The target was the mannitol dehydrogenase C-terminal domain-containing protein from Heterosigma akashiwo.

Target sequence: MMVNGMHTTLAFMTLCMREEGNTPGTHVLLNYAEETKEVRARVWAWATGRLLMLAWEHDLEIMADAHGVEGERALCGVLLDYARVTLRRFSGVSDTTTRVLSGGVANRWETRLKPVHDFLQGTQKLDRFGRLLLREAGVELPSLRHQVAELVAEGRRFTGQGAKKAAKQ

Starting minibinder: MSEEEVMRRLIELLKEIYEYLENGDFSLANEKFQEFRELIEKVLSSGDFSSRVKLPAKIFKKIYFD

Backbone model:
């Protein structure tokens, strides 16, 4: 889910930065290559968080064998390189929040954002590969947890849960 | 195709996709993504392949399409 998850993340970041209300409108997606260092770091943190969850869920030897590489360092390099070039791909495409989230805003939040947050909140200590991955990505675990939690919390307002609470007022 | 040939082809496709993406050849990259997806789906739907190929195919699907 790295490619689709990164696309969904960009769409939610775009909504959080540009939509003023709780009803998601149509916005041109953030262009990763043209954004500020701060915005790019948030996107990269999400990509890193997804890779951590993926590595935790699967056998690293099988992942390395699938990619035709030996060892954890080579696997780490392949995964980070692919994430990097995939983000460049999204910078070459003009897309909108409505198109990317057409499968349902609440559904995308629950299936593509929240699981990464829940994984990181449940992880107290990384294994050796997770530490290697964060080091090579240049991302610190507390900052990663914070950025993922922040986007998930901010993006929740577009899922209708906030609308239900607001209607009660 | 033998299991070894399938694995070699999947890795070759991924390398081609990476190279096209790095060069900004997004149309060509998309063509190779389609070929990659089709081969993965063929592997996963067939009873003729062992877990030696099916496990890598499931991992590729999880990483690159799901």
């Amino acid at each position: 889910m790295m490619v689709n998850g990164m696309h969904t993340t960009l769409a939610f970041m775009t909504l959080c930065m540009r939509e003023e209300g709780n009803t998601p409108g149509t916005h041109v997606l953030l262009n990763y290559a043209e954004e500020t260092k701060e915005v790019r770091a948030r996107v990269w943190a999400w990509a890193t968080g997804r890779l951590l969850m993926l590595a935790w869920e699967h056998d690293l030897e099988i992942m390395a064998d699938a990619h035709g590489v030996e060892g954890e360092r080579a696997l780490c390099g392949v995964l980070l390189d692919y994430a990097r070039v995939t983000l460049r791909r999204f910078s070459g495409v003009s897309d909108t929040t409505t198109r990317v989230l057409s499968g349902g805003v609440a559904n995308r939040w629950e299936t593509r954002l929240k699981p990464v947050h829940d994984f990181l909140q449940g992880t107290q200590k990384l294994d050796r590969f997770g530490r290697l991955l964060l080091r090579e990505a240049g991302v610190e675990l507390p900052s990663l947890r914070h950025q993922v939690a922040e986007l998930v919390a901010e993006g929740r307002r577009f899922t209708g849960q906030g609308a239900k609470k607001a209607a009660k007022q | 195709m033998s299991e070894e040939e399938v694995m070699r082809r999947l890795i070759e496709l991924l390398k081609e996709i990476y190279e096209y993406l790095e060069n900004g050849d997004f149309s060509l990259a998309n063509e190779k993504f389609q070929e990659f997806r089709e081969l993965i789906e063929k592997v996963l739907s067939s009873g003729d392949f062992s877990s030696r190929v099916k496990l890598p195919a499931k991992i590729f699907k999880k990483i690159y399409f799901d």

All structures and effects described here were predicted by models, and none was checked by experiment.

The first step made the mutation Y64F in the binder's third helix, where the tyrosine hydrogen-bonded to target H67 and lay against target Y82. The variant was predicted to bind worse and could not be placed reliably on the target. Phenylalanine lacks only the hydroxyl, so that group probably mattered.

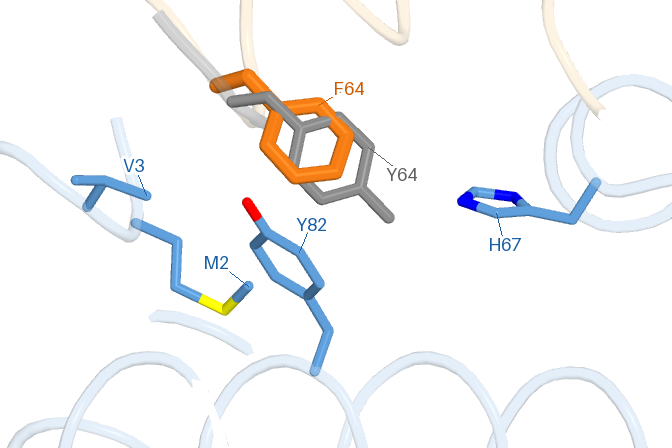
Y64F overlaid on the earlier pose, with the old side chain gray, the new one orange and target M2, V3, H67 and Y82 blue. In every panel, a dashed line is a polar contact in that particular model; the discussion ignores those that don't recur across predictions.

The next step combined E22Q, P56L and Y64V. Binder E22 formed a salt bridge with target R88, P56 touched target A66, and Y64 engaged target H67 and Y82. Together the mutations were predicted to be damaging. No dependable pose emerged, and although losing the tyrosine was a plausible cause, its effect was not isolated.

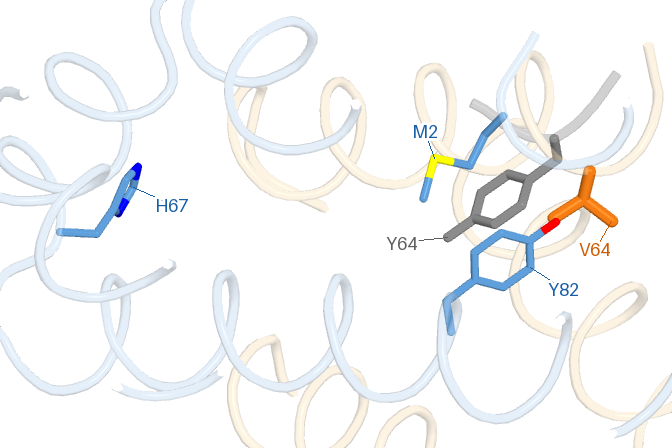
Y64V beside target M2, H67 and Y82.

Y18M, F33V and L55M changed one residue in each helix. On the target, the tyrosine had touched D81 and V85, the phenylalanine had grazed Y82, and the leucine had met I62. The set was predicted to be tolerated, without gain, and was not kept. M18 lay against target D81 and Y82, V33 made no lasting contact, and M55 only brushed I62. These changes may have been minor or may have offset one another.

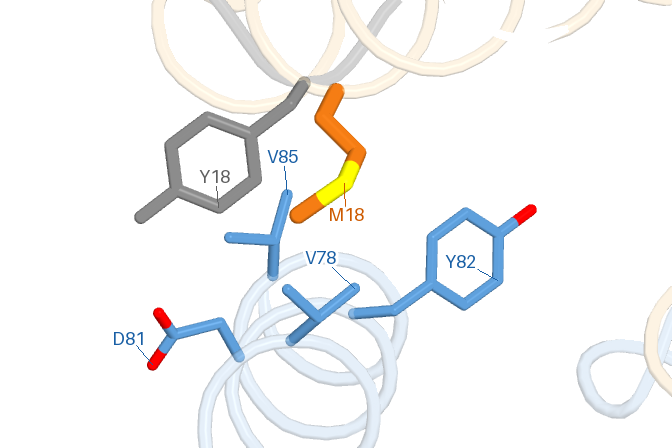
Y18M with target V78, D81, Y82 and V85.

Again from the starting design, a step introduced F26Y, P56A and K62Q. F26 rested against target R89 and G92, P56 touched target A66, and K62 shared a backbone hydrogen bond with target M1. This variant was expected to be a much stronger binder and became the best design so far.

Y26 stayed against R89, and A56 made only light contact with A66. Q62 formed a backbone hydrogen bond to target R50, leaned on target L54 and hydrogen-bonded to target H58. Elsewhere, binder I17 reached target Y82, binder I59 met H58, and binder R52 formed a salt bridge with target D65. Replacing a positive lysine with neutral glutamine near R50 may have helped, but no mutation could be credited alone. All three were carried forward.

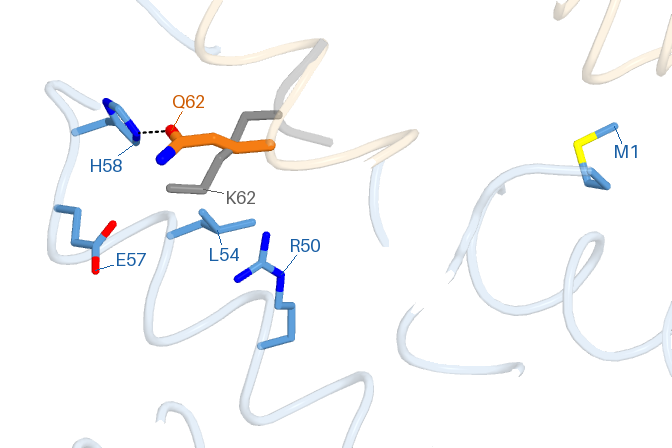
K62Q among target M1, R50, L54, E57 and H58.

A29F enlarged a second-helix residue that had no consistent contact with the target. It was predicted to be severely damaging. F29 reached target R89 and binder Y18 gained contacts with target V78, but binder I11 lost target A66 and H67, and I17 lost Y82. The added bulk probably shifted how the first helix sat.

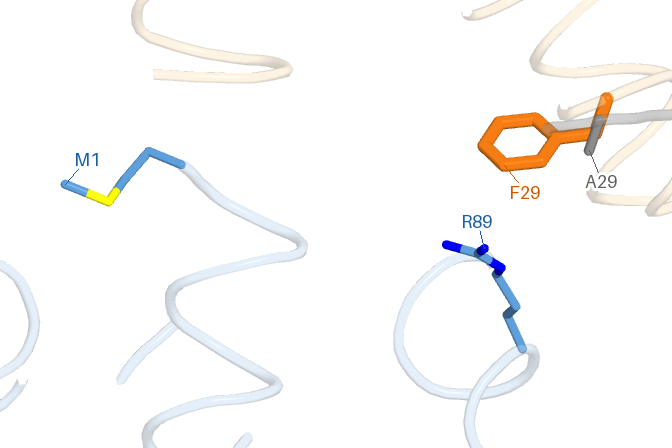
A29F near target M1 and R89.

In the first helix, L14M replaced a leucine that lay against target Y82. A weaker binder was expected. M14 touched target H67 instead, and although binder N30 gained a hydrogen bond to target R89, the binder's I11, I17 and Q62 lost their respective contacts with A66, Y82 and R50. Branched leucine may have supported this packing better than flexible methionine.

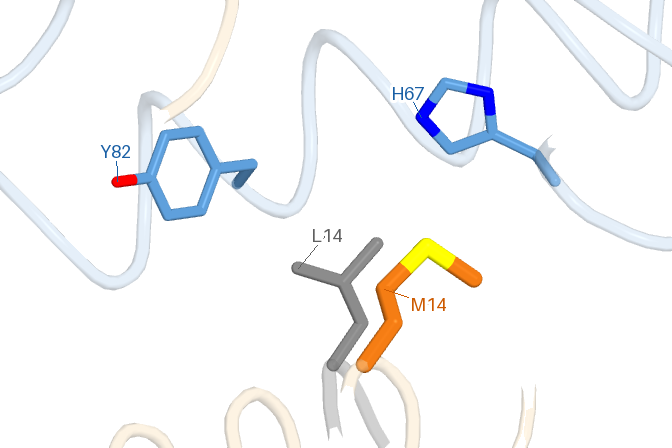
L14M with target H67 and Y82.

Binder I17, another neighbor of target Y82, was then mutated in I17W. The variant was predicted to bind far worse than the best design so far. Despite its size, W17 only skimmed Y82, while binder L21 lost Y82, Q62 lost R50, and I63 lost target L79. The large ring seemed to fit poorly enough to disturb distant contacts.

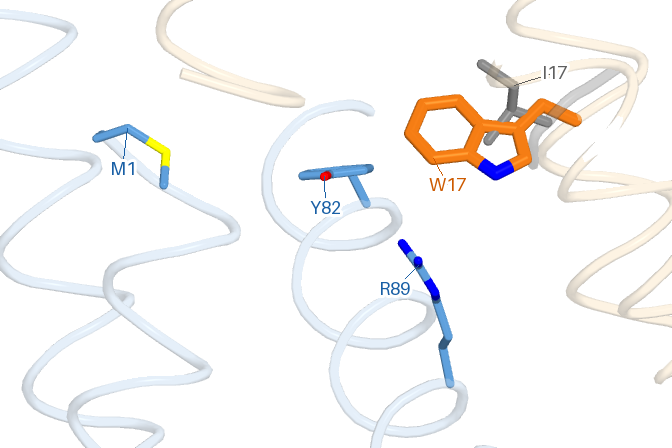
I17W alongside target M1, Y82 and R89.

Y64N put a small amide in place of the ring that touched target H67 and Y82 and hydrogen-bonded to the former. The result was expected to be a far weaker binder, and its pose was uncertain. Asparagine can form hydrogen bonds, but it probably lacked the reach and packing surface of tyrosine.

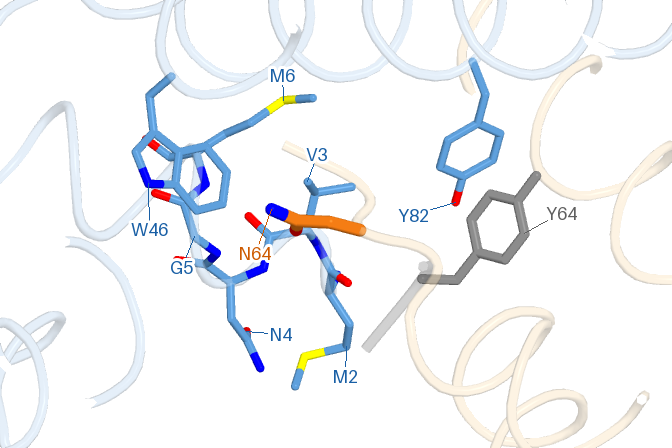
Y64N overlaid on the earlier pose, with target residues including M2, N4, W46 and Y82.

The following step, L55Y, altered a third-helix leucine in contact with target I62. Predicted binding was about unchanged, so the leucine stayed. Y55 kept I62 and added both packing and a hydrogen bond with target H58. Those gains may only have repaid the cost of taking polar groups out of water.

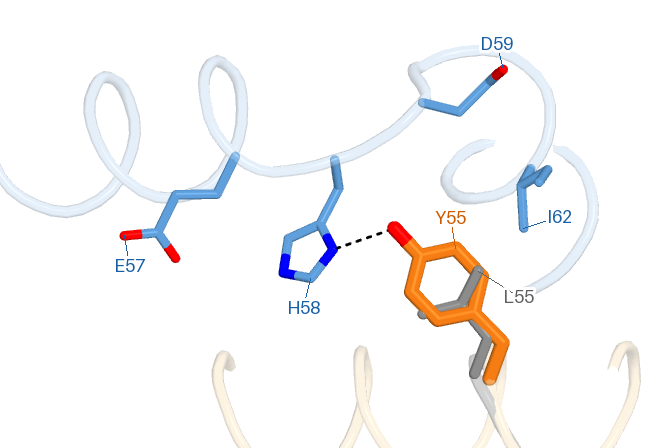
L55Y with target E57, H58, D59 and I62.

I63K replaced an isoleucine nestled against target L54 and L79. The mutation was predicted to be highly damaging, and no trustworthy pose was found. A charged amine between two leucines would have little to compensate for its burial, which likely explained the loss.

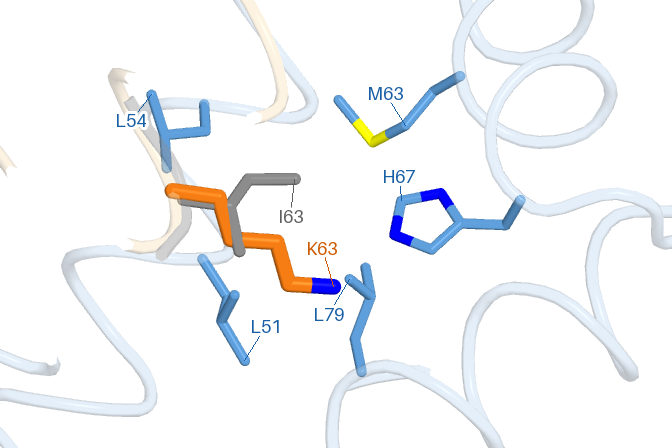
I63K overlaid on the earlier pose, among target L51, L54, M63, H67 and L79.

Early in the first helix, M7F changed a methionine that touched target A66. Much worse binding was predicted. F7 covered target D65 as well as A66, and new contacts appeared elsewhere, but binder I11, I17 and I63 lost target H67, Y82 and L79, respectively. The rigid, nonpolar ring may have nudged the binder away from more valuable packing.

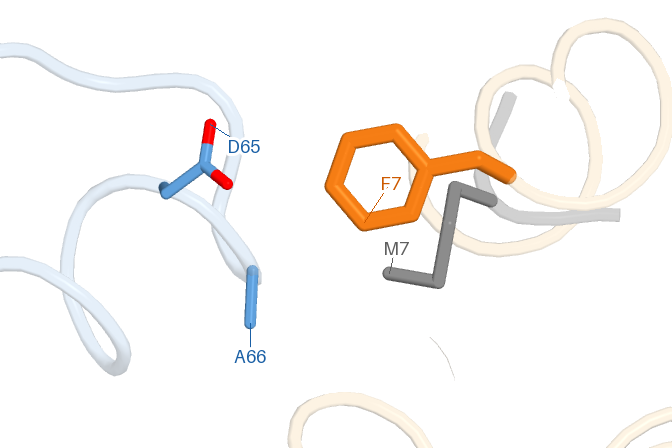
M7F next to target D65 and A66.

Y64F was then tried on the best design so far, where the tyrosine still bonded to target H67 and lay against H67 and Y82. This variant was predicted to bind far worse, again without a reliable pose. Seeing a loss in two backgrounds strengthened the inference that the hydroxyl helped anchor the binder.

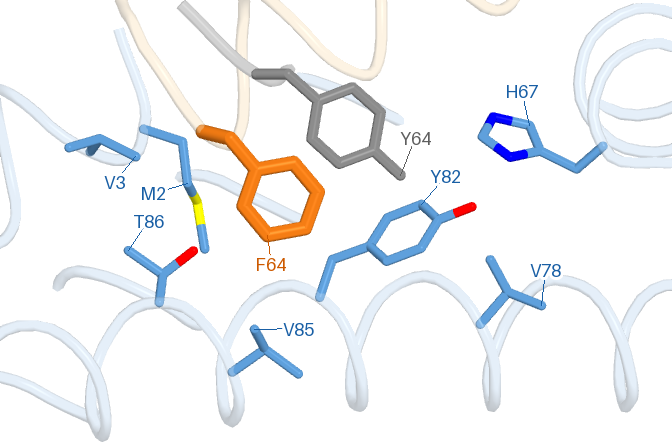
Y64F with target residues including H67, V78, Y82 and T86.

I59H placed a polar ring in the third helix, where isoleucine contacted target H58 and M63. A much weaker binder was expected. H59 hydrogen-bonded to H58 and extended its contacts to target D59 and I62, yet binder I11 lost A66 and H67, and I17 lost Y82. Histidine probably suited this largely hydrophobic patch poorly, and accommodating it seemed to displace the first helix.

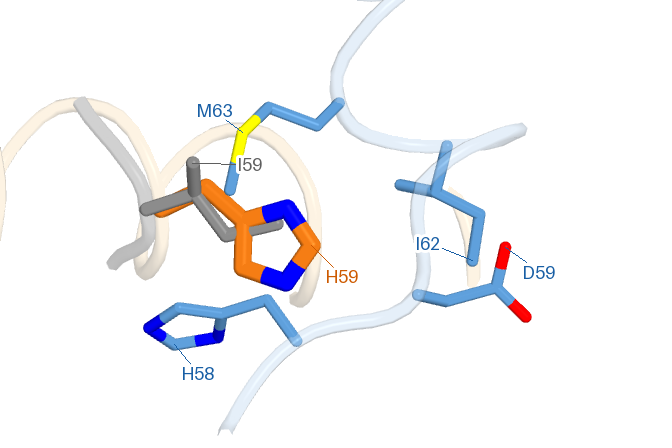
I59H among target H58, D59, I62 and M63.

Another step returned to the methionine beside target A66, this time with M7H. The mutation was predicted to be advantageous and was carried forward. H7 kept the contact with A66 and hydrogen-bonded to its backbone, while binder A56 also settled against A66. Being smaller and more polar than phenylalanine, histidine may have better matched a site with an available backbone group.

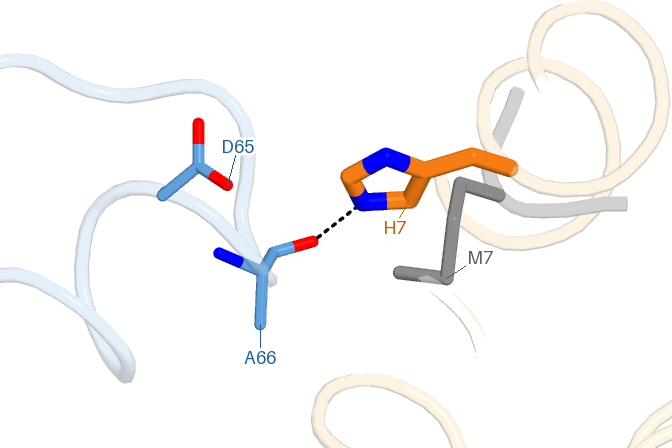
M7H next to target D65 and A66.

On that background, F60L trimmed a third-helix ring that rested on target A66 and H67. The variant was predicted to bind better and became the best design so far. L60 retained only A66, while binder L14 reached H67 and I11 reached target G68. H7 traded its A66 contacts, including the hydrogen bond, for packing against D65, and A56 also lost A66. The smaller leucine perhaps made room for the first helix around H67.

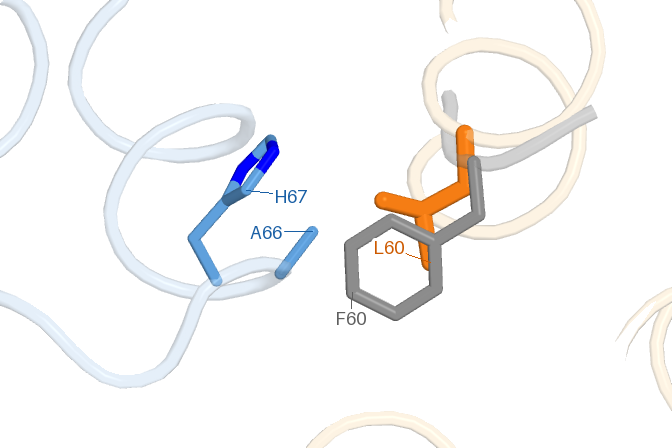
F60L with target A66 and H67.

I11V shortened the binder residue lying against target H67 and G68. It was predicted to be tolerated, with no advantage, and was not adopted. V11 held both contacts, suggesting that the extra carbon was dispensable. Binder H7 gained a hydrogen bond to the backbone of target D65, while Q62 lost target L54.

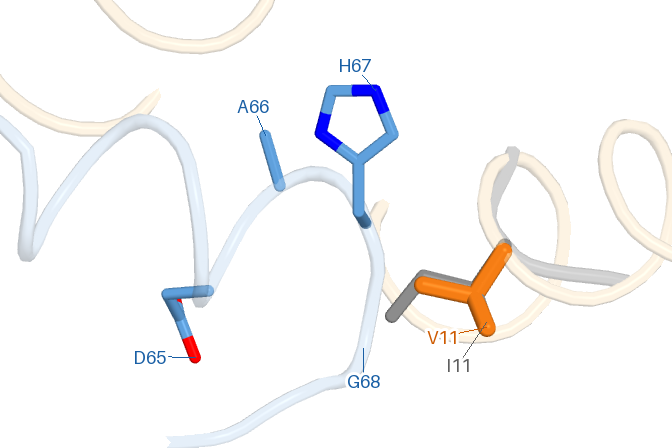
I11V near target D65, A66, H67 and G68.

K58Y changed a third-helix lysine that had no persistent partner on the target. Binding was expected to stay about the same, and the lysine was retained. Y58 met target H58, but Q62 lost H58 and L54, and binder D66 lost its backbone hydrogen bond with target M1. The gain and losses may have cancelled out.

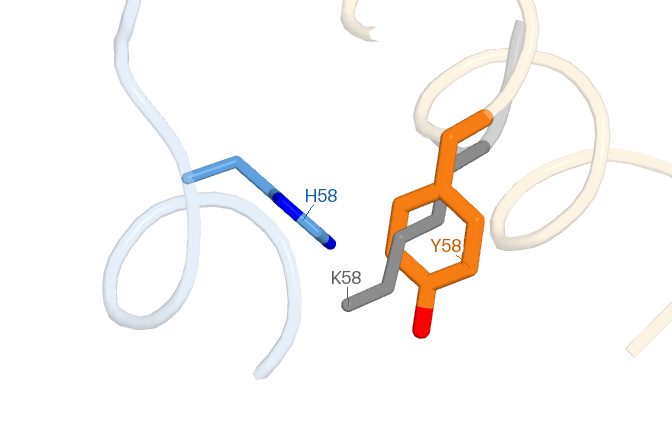
K58Y beside target H58.

The best design overall carried M7H, F26Y, P56A, F60L and K62Q. It was predicted to bind far better than the starting design, with a confidently modelled interface.

Final sequence: MSEEEVHRRLIELLKEIYEYLENGDYSLANEKFQEFRELIEKVLSSGDFSSRVKLAAKILKQIYFD

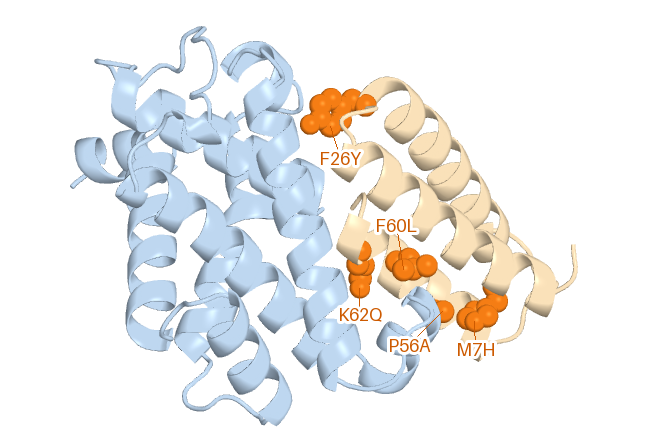
The final complex, with the target pale blue, the binder pale orange and side chains that differ from the start as orange spheres.

For this target, the predictions favored tyrosine at binder position 64, offering both a ring and a hydroxyl to target H67 and Y82. They favored branched hydrophobic residues around it: I59 and I63 against the target patch of L54, I62, M63 and L79, leucine at 14 and 60, isoleucine at 17, and isoleucine or valine at 11. Polar side chains suited other sites, with histidine at 7 near target D65 and glutamine at 62 near target R50 and H58, although Q62 was only assessed together with Y26 and A56. Positions 18, 55 and 58 accepted the alternatives tried without predicted benefit.

The predictions disfavored replacing Y64, putting a charge at 63 or histidine at 59, and placing bulky hydrophobic rings at 7, 17 or 29. Extra local contacts generally did not pay when they cost the first helix its packing against target H67 and Y82.